Researcher: How does a helical binder grip a surface where small nonpolar patches lie among hydroxyl groups and charged loops? That is the problem at this site on a DJ-1 family protein from Gammaproteobacteria, and the binder is a 92-residue miniprotein.

Target: MKVLVPIADGSEELEAVTMIDLLRRAGIDVTVASCTTDGGLEICASRGVKLVADHHISTLTDERYAMIALPGGMPGAELLRDSAPLLTLLTQQQGNGWIAAICAAPAVVLHSHGLIKGSATCHPAFQAQLPAANLMSDQPVVIDHDNRLVTSQGPGTAMTFALTLIEILAGADKRKLTAAPLCLAIE

Starting binder: GKEEALEKLKKIRERFLELVKEGKEDNVEELFKLLEEFAIIIKKYFPDRDSDERKEALRELYRLYYALVKKYGGKEYMQIFVKIVLRIFRRN

Computed backbone of the complex, before any changes:
């Protein structure tokens, strides 16, 4: 079971690293891929954190993933939107696996390419870009099971989003076991 | 063989970049035919998805595509290119 997390200059590092960290805690094989035009593996995230990917996205064109999980951030989401190799992977992913996106990514990456077919959410700053029929504006995480799409709103929902991805991929018991040592607030 | 395939890829790259440098609008159709030929050679002669040669050839394929877009613009070209790549690398 493999998950792809693409990253670019200006990606939201809290969202990206939270997904990568929690998925790996759950024993899921995560590939971190850079979406740079020069083929480099290093990116500078939206708040200046330097991240080094495992591979460049262009070398992954015919790989298959159980899930492709997209961080937000600007201009990171725009660079993901404009990545031809990422769009190739996302296009193949429809009907064959899960797509997950958080913050700006549902609107900027997925909707811009016509990849949202049902219910979704995104960061409030981008919700006007989603058709009203698809938008679930008050939900921190939205799962469209029919189209295998999971979306969420931003850095404050990133932990819940990542745990939701673990539940989808590996079941509720794995989510519970992964969450236990995280010291999440009791509410 | 792999050496002959690499020489073919080199010749396609040279012709591609020559046409991009010319910048004639009529060249765009031939540029996409060259991208398609490049991808077919990768699929046929570099079947090992983990090989460094295949990875570098795929990286070069996308570099050529970006050179086309840099010269000619046009957001519609990405959908055309993606359809070509998906058709050629379709799994059995």

Modeller: The structures and the effect of every mutation are inferred by computation, not measured. Each variant is compared with the template, the best design so far.

Researcher: Binder R54, in helix 3, forms a salt bridge with target D62. Is my colleague right that R54P binds more poorly?

Modeller: Yes, predicted binding is weaker. Proline makes no steady target contact. Losing the charge pair probably hurts, and proline may also disturb the helix.

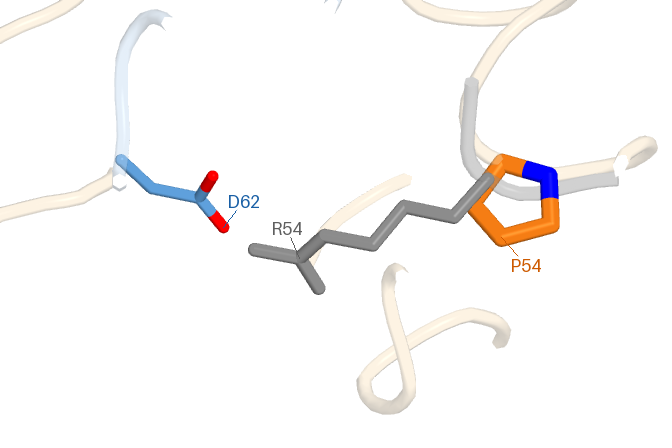
R54P beside target D62, with the old side chain gray, the new one orange and target residues blue. Dashes in these pictures mark polar contacts in a single prediction; some don't hold up in repeat predictions, and the text doesn't count them.

Researcher: Binder Q79, in helix 4, only grazes target L87 and H113. How does Q79Y alter recognition?

Modeller: Predicted recognition improves greatly, and this becomes the template. Tyrosine rests against both residues and hydrogen-bonds to H113. Its broad ring and terminal hydroxyl seem well suited to a leucine beside a histidine.

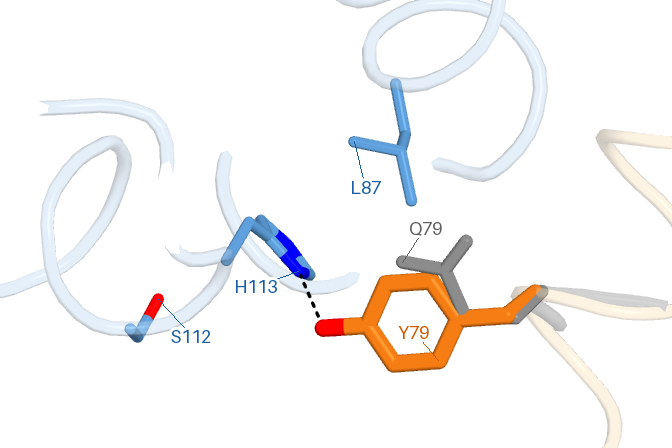
Q79Y with target L87, S112 and H113.

Researcher: Binder R63 in helix 3 brushes target D38, and V85 in helix 4 brushes target T61 and T88. The binder's loop residue R91 lies against target D62 and hydrogen-bonds to its backbone, near the like-charged R64. Would ordering R63N, V85S and R91N together give me a better binder?

Modeller: No, the prediction is a worse one. All three new side chains merely skim the target. Giving up R91's hold on the loop may outweigh any relief from repulsion, but the mutations cannot be judged separately.

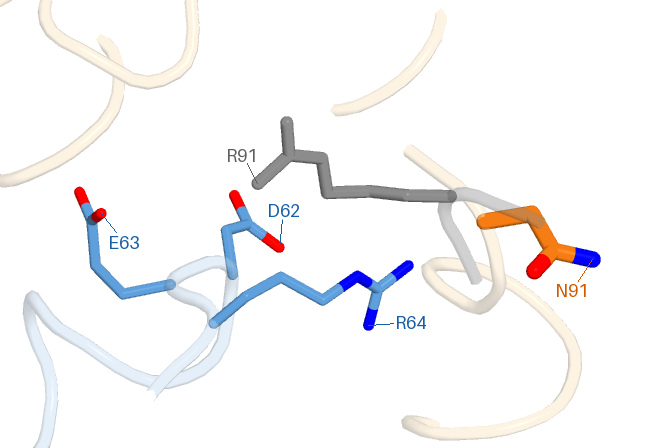
R91N with target D62, E63 and R64.

Researcher: Binder Y62, in helix 3, contacts target S58, A84 and P85 and hydrogen-bonds to T61. My colleague expects Y62F to weaken binding. Do you agree?

Modeller: Yes, it is computed to bind less well. Phenylalanine touches all four residues but cannot make the hydrogen bond, which suggests the hydroxyl is useful in this template.

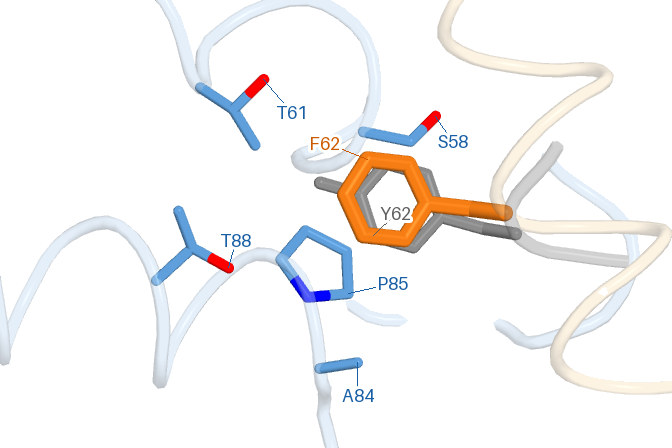
Y62F with target S58, T61, A84 and P85.

Researcher: Binder R59 in helix 3 leans on target T59. In helix 4, M78 covers target D82, S83, A84, L87 and H113, while F89 meets target T61. What do R59H, M78P and F89L together do to recognition?

Modeller: It worsens in the prediction. Histidine gains a hydrogen bond to target S58, but proline scarcely reaches target L87 and leucine only skims target D62. Lost packing and a proline within helix 4 are plausible causes, though neither is isolated.

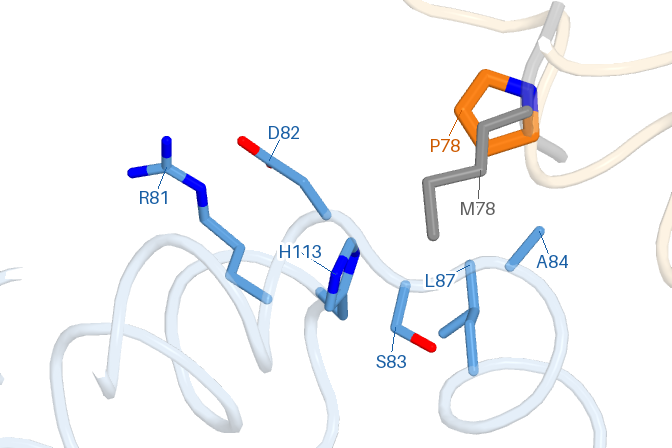
M78P with target D82, S83, A84, L87 and H113.

Researcher: The binder's terminal N92 has no steady target contact. Is N92Q worth ordering?

Modeller: Expect an equivalent binder, so the template stays. Glutamine finds no lasting partner either, so the extra methylene apparently adds nothing.

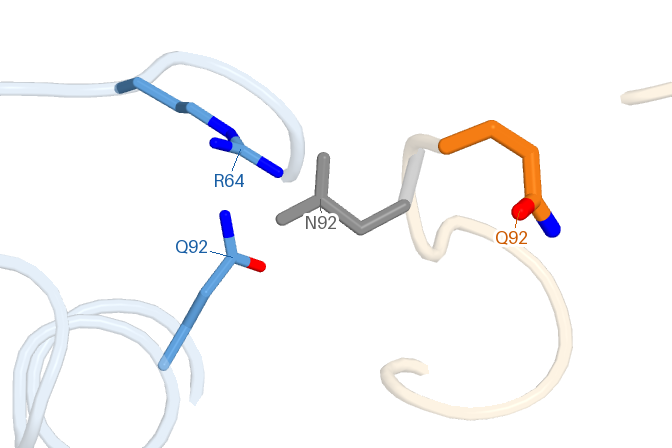
N92Q with target R64 and Q92.

Researcher: Binder V82, in helix 4, sits against target L87 and T88. My colleague suspects V82Q binds more poorly. Is that so?

Modeller: Yes, predicted binding is far weaker. Glutamine does hydrogen-bond to target T91 and the L87 backbone, but binder F81 loses its contact with target A84, and binder Y62 its bond to target T61. A longer, polar side chain probably unsettles a close nonpolar fit, and the new bonds do not compensate.

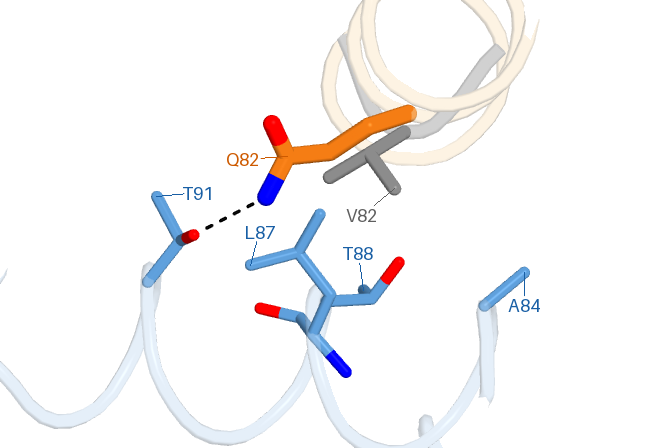
V82Q with target A84, L87, T88 and T91.

Researcher: Binder R63 grazes target D38, M78 spreads over the patch around target A84 and L87, and N92 is free. How does recognition respond to R63H, M78N and N92E together?

Modeller: Modelled recognition declines. Neither histidine nor glutamate holds the target. Asparagine bonds to the backbone of target D82 and touches A84, but no longer covers L87. That smaller footprint may be responsible, although the other mutations could contribute.

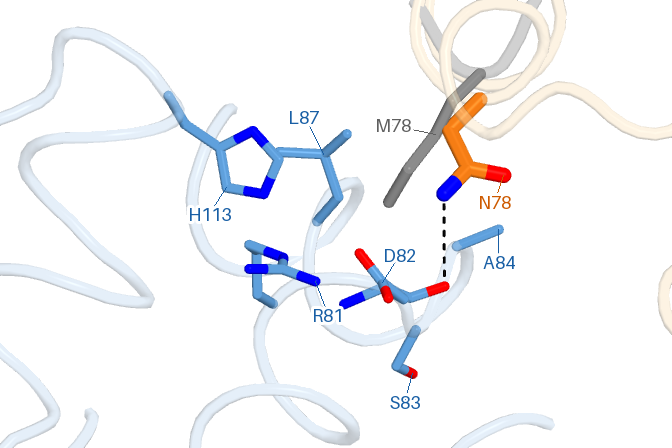
M78N with target D82, A84 and L87.

Researcher: Binder Y79 lies against target L87 and H113, with a hydrogen bond to the histidine. Would ordering Y79T get me a better binder?

Modeller: No, a much worse one is predicted. Threonine has a hydroxyl but keeps no steady contact. Taken with the glutamine result, this suggests the position needs both reach and a broad packing surface.

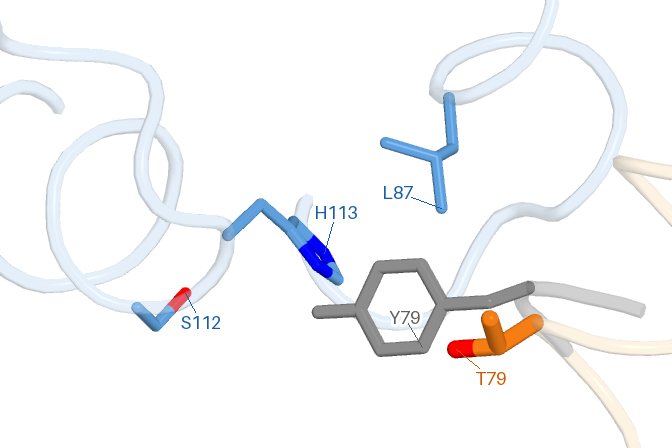
Y79T with target L87, S112 and H113.

Researcher: Binder Y62 bonds to target T61, R63 brushes target D38, and R90 in helix 4 has no steady partner. My colleague thinks combining Y62F, R63A and R90Y weakens binding. What is your view?

Modeller: No, predicted binding is stronger, and all three enter the template. Phenylalanine stays on target S58, A84 and P85, while alanine makes no steady contact. Y90 hydrogen-bonds to the backbone of target D62 and E63 and lies against D62 and Q92. Binder K43 and R49 also gain salt bridges to target D62. Since Y62F alone was unfavorable, the new grip on this loop is a plausible explanation, but no variant isolates R90Y.

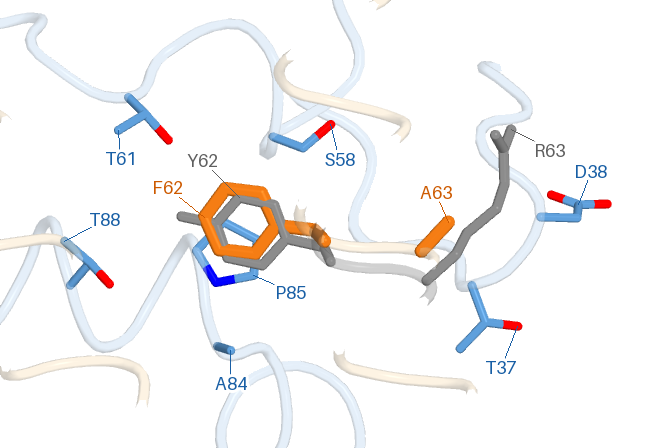
Y62F and R63A with target D38, S58, T61, A84 and P85.

Researcher: Along binder helix 4, M78 covers the patch around target A84 and L87, V85 touches target T88, and L86 meets target T88, T91 and Q92. How do M78W, V85S and L86S together affect recognition?

Modeller: Predicted recognition is far worse. No reliable binding arrangement emerges, so the new contacts are unknown. Two serines strip nonpolar surface from the helix and tryptophan may crowd its patch, but their separate effects are unresolved.

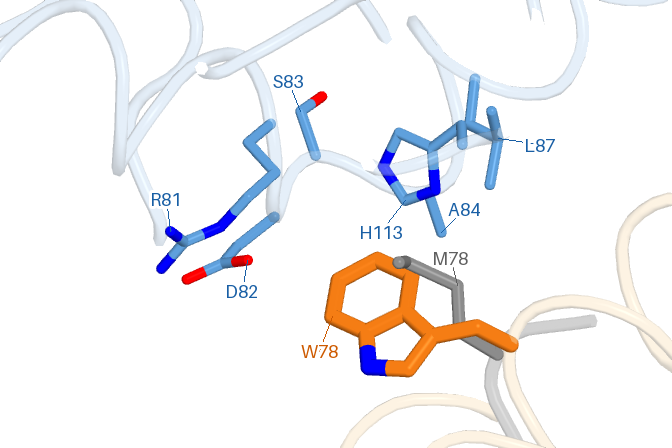
M78W with target D82, A84, L87 and H113.

Researcher: Binder M78 touches target D82, S83, A84, L87 and H113. Would M78L alone be a better design to order?

Modeller: No, it is predicted to be about equal, and methionine stays. Leucine retains only target A84 and L87, suggesting that these nonpolar contacts are the ones that matter here.

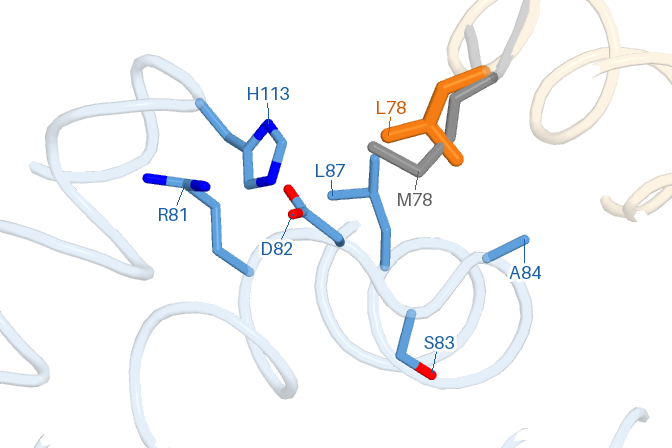
M78L with target D82, S83, A84, L87 and H113.

Researcher: Binder R59 now only skirts target D38, G39, H56 and S58. Does R59S bind more poorly, as my colleague believes?

Modeller: Yes, and the computed loss is large. Serine just grazes target S58. Elsewhere, binder L58 and F89 lose their packing on target T61, and binder K43 loses its bridge to target D62. Arginine's slight contacts do not explain such a drop, though its positive charge may help position the binder on this acidic surface.

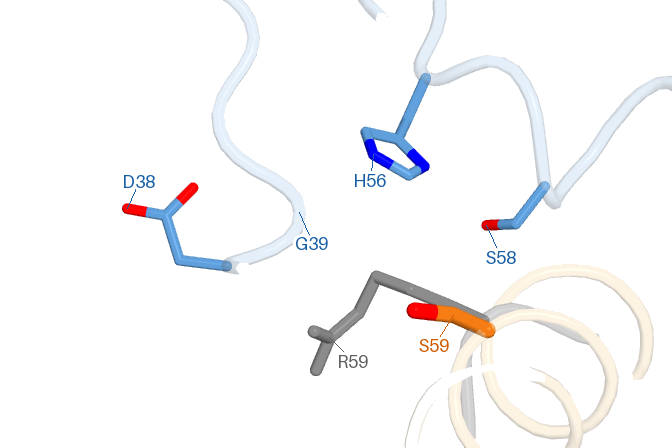
R59S with target D38, G39, H56 and S58.

Researcher: Binder F89 rests on target T61 and D62. How does F89R change recognition?

Modeller: It is predicted to suffer. Arginine hydrogen-bonds to the backbone of target T61 and E63, but brings its charge near target R64. Binder K43 and R49 also lose their bridges to target D62. Repulsion and a rearranged grip on the loop probably outweigh the added bonds.

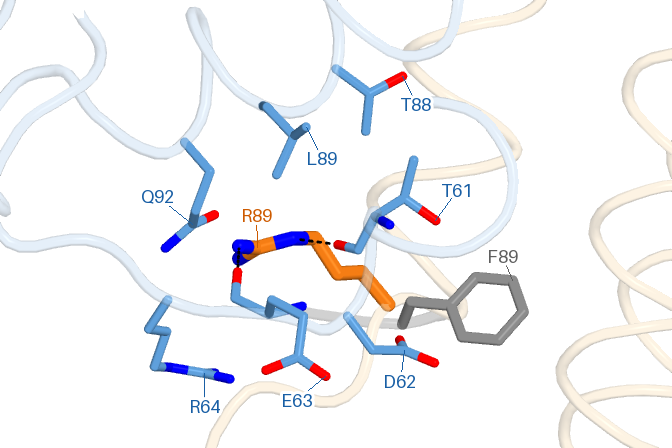
F89R with target T61, D62, E63 and R64.

Researcher: Binder Y66, in helix 3, hydrogen-bonds to the backbone of target A84. Would ordering Y66D give me a better binder?

Modeller: Yes, the prediction is a better one, and it becomes the template. Aspartate has no steady target contact, while binder R59 settles back onto target T59. Removing the ring might let helix 3 sit more comfortably, but the contacts do not establish why it helps.

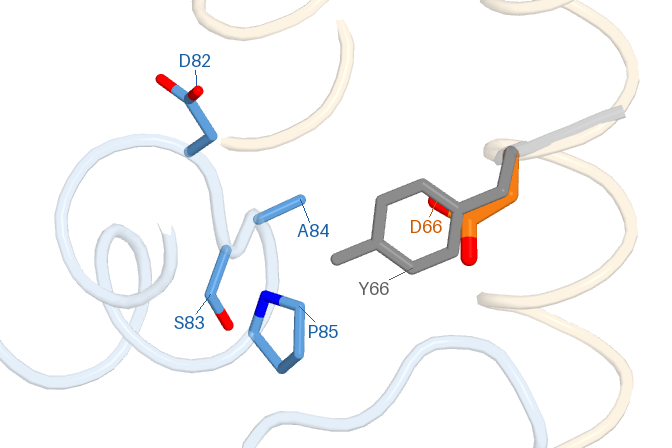
Y66D with target D82, S83, A84 and P85.

Researcher: Binder K2 in helix 1 has no steady target contact. In helix 4, K75 brushes target S112, and M78 covers target D82, S83, A84 and L87. My colleague expects K2I, K75R and M78L together to weaken binding. Do you?

Modeller: Yes, predicted binding falls. Isoleucine remains off the interface, and leucine keeps target D82, A84 and L87. Arginine forms a salt bridge with target D82 but approaches the positive R81, while binder K43 and L58 lose their target contacts. M78L was neutral in an earlier template, so suspicion falls on the other two mutations, without proof.

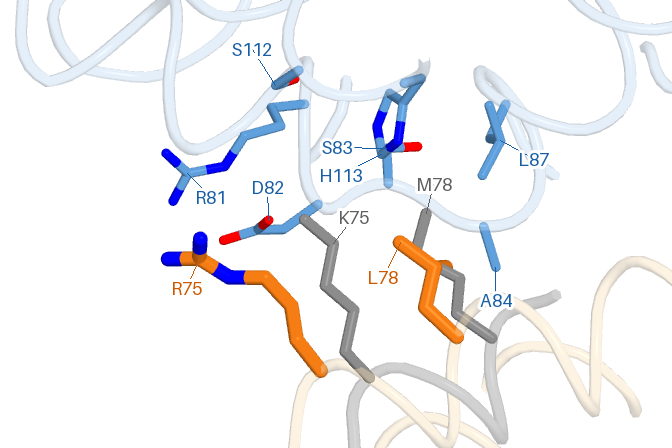
M78L and K75R with target R81, D82, A84, L87 and S112.

Researcher: Which design comes out best overall?

Modeller: The one carrying Y62F, R63A, Y66D, Q79Y and R90Y. It is predicted to bind far better than the start, with a confidently modelled interface.

Final binder: GKEEALEKLKKIRERFLELVKEGKEDNVEELFKLLEEFAIIIKKYFPDRDSDERKEALRELFALYDALVKKYGGKEYMYIFVKIVLRIFYRN

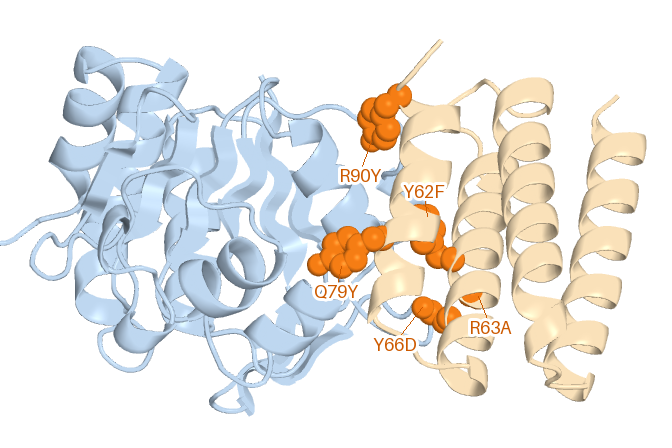
The final complex, with the target pale blue, the binder pale orange and side chains that differ from the start as orange spheres.

Researcher: So what does this target want from a binder?

Modeller: The predictions favor a largely nonpolar face on binder helix 4, laid across target A84, L87 and T88. That means methionine or leucine at 78, compact valine at 82, and probably nonpolar residues at 85 and 86. The clearest gain comes from tyrosine at binder 79, reaching target L87 and H113.

Around the target's T61 to E63 loop, they favor phenylalanine at binder 89 and, less certainly, tyrosine at 90, with binder K43, R49 and R54 pairing with target D62. Helix 3 does best keeping R59 and an aromatic ring at 62 over target A84 and P85, while position 66 needs no direct contact.

They argue against prolines in the contacting helices, short side chains at binder 59 or 79, and added positive charge beside target R64 or perhaps R81. They also discourage trading snug nonpolar packing for extra hydrogen bonds, as at binder 82 and 89.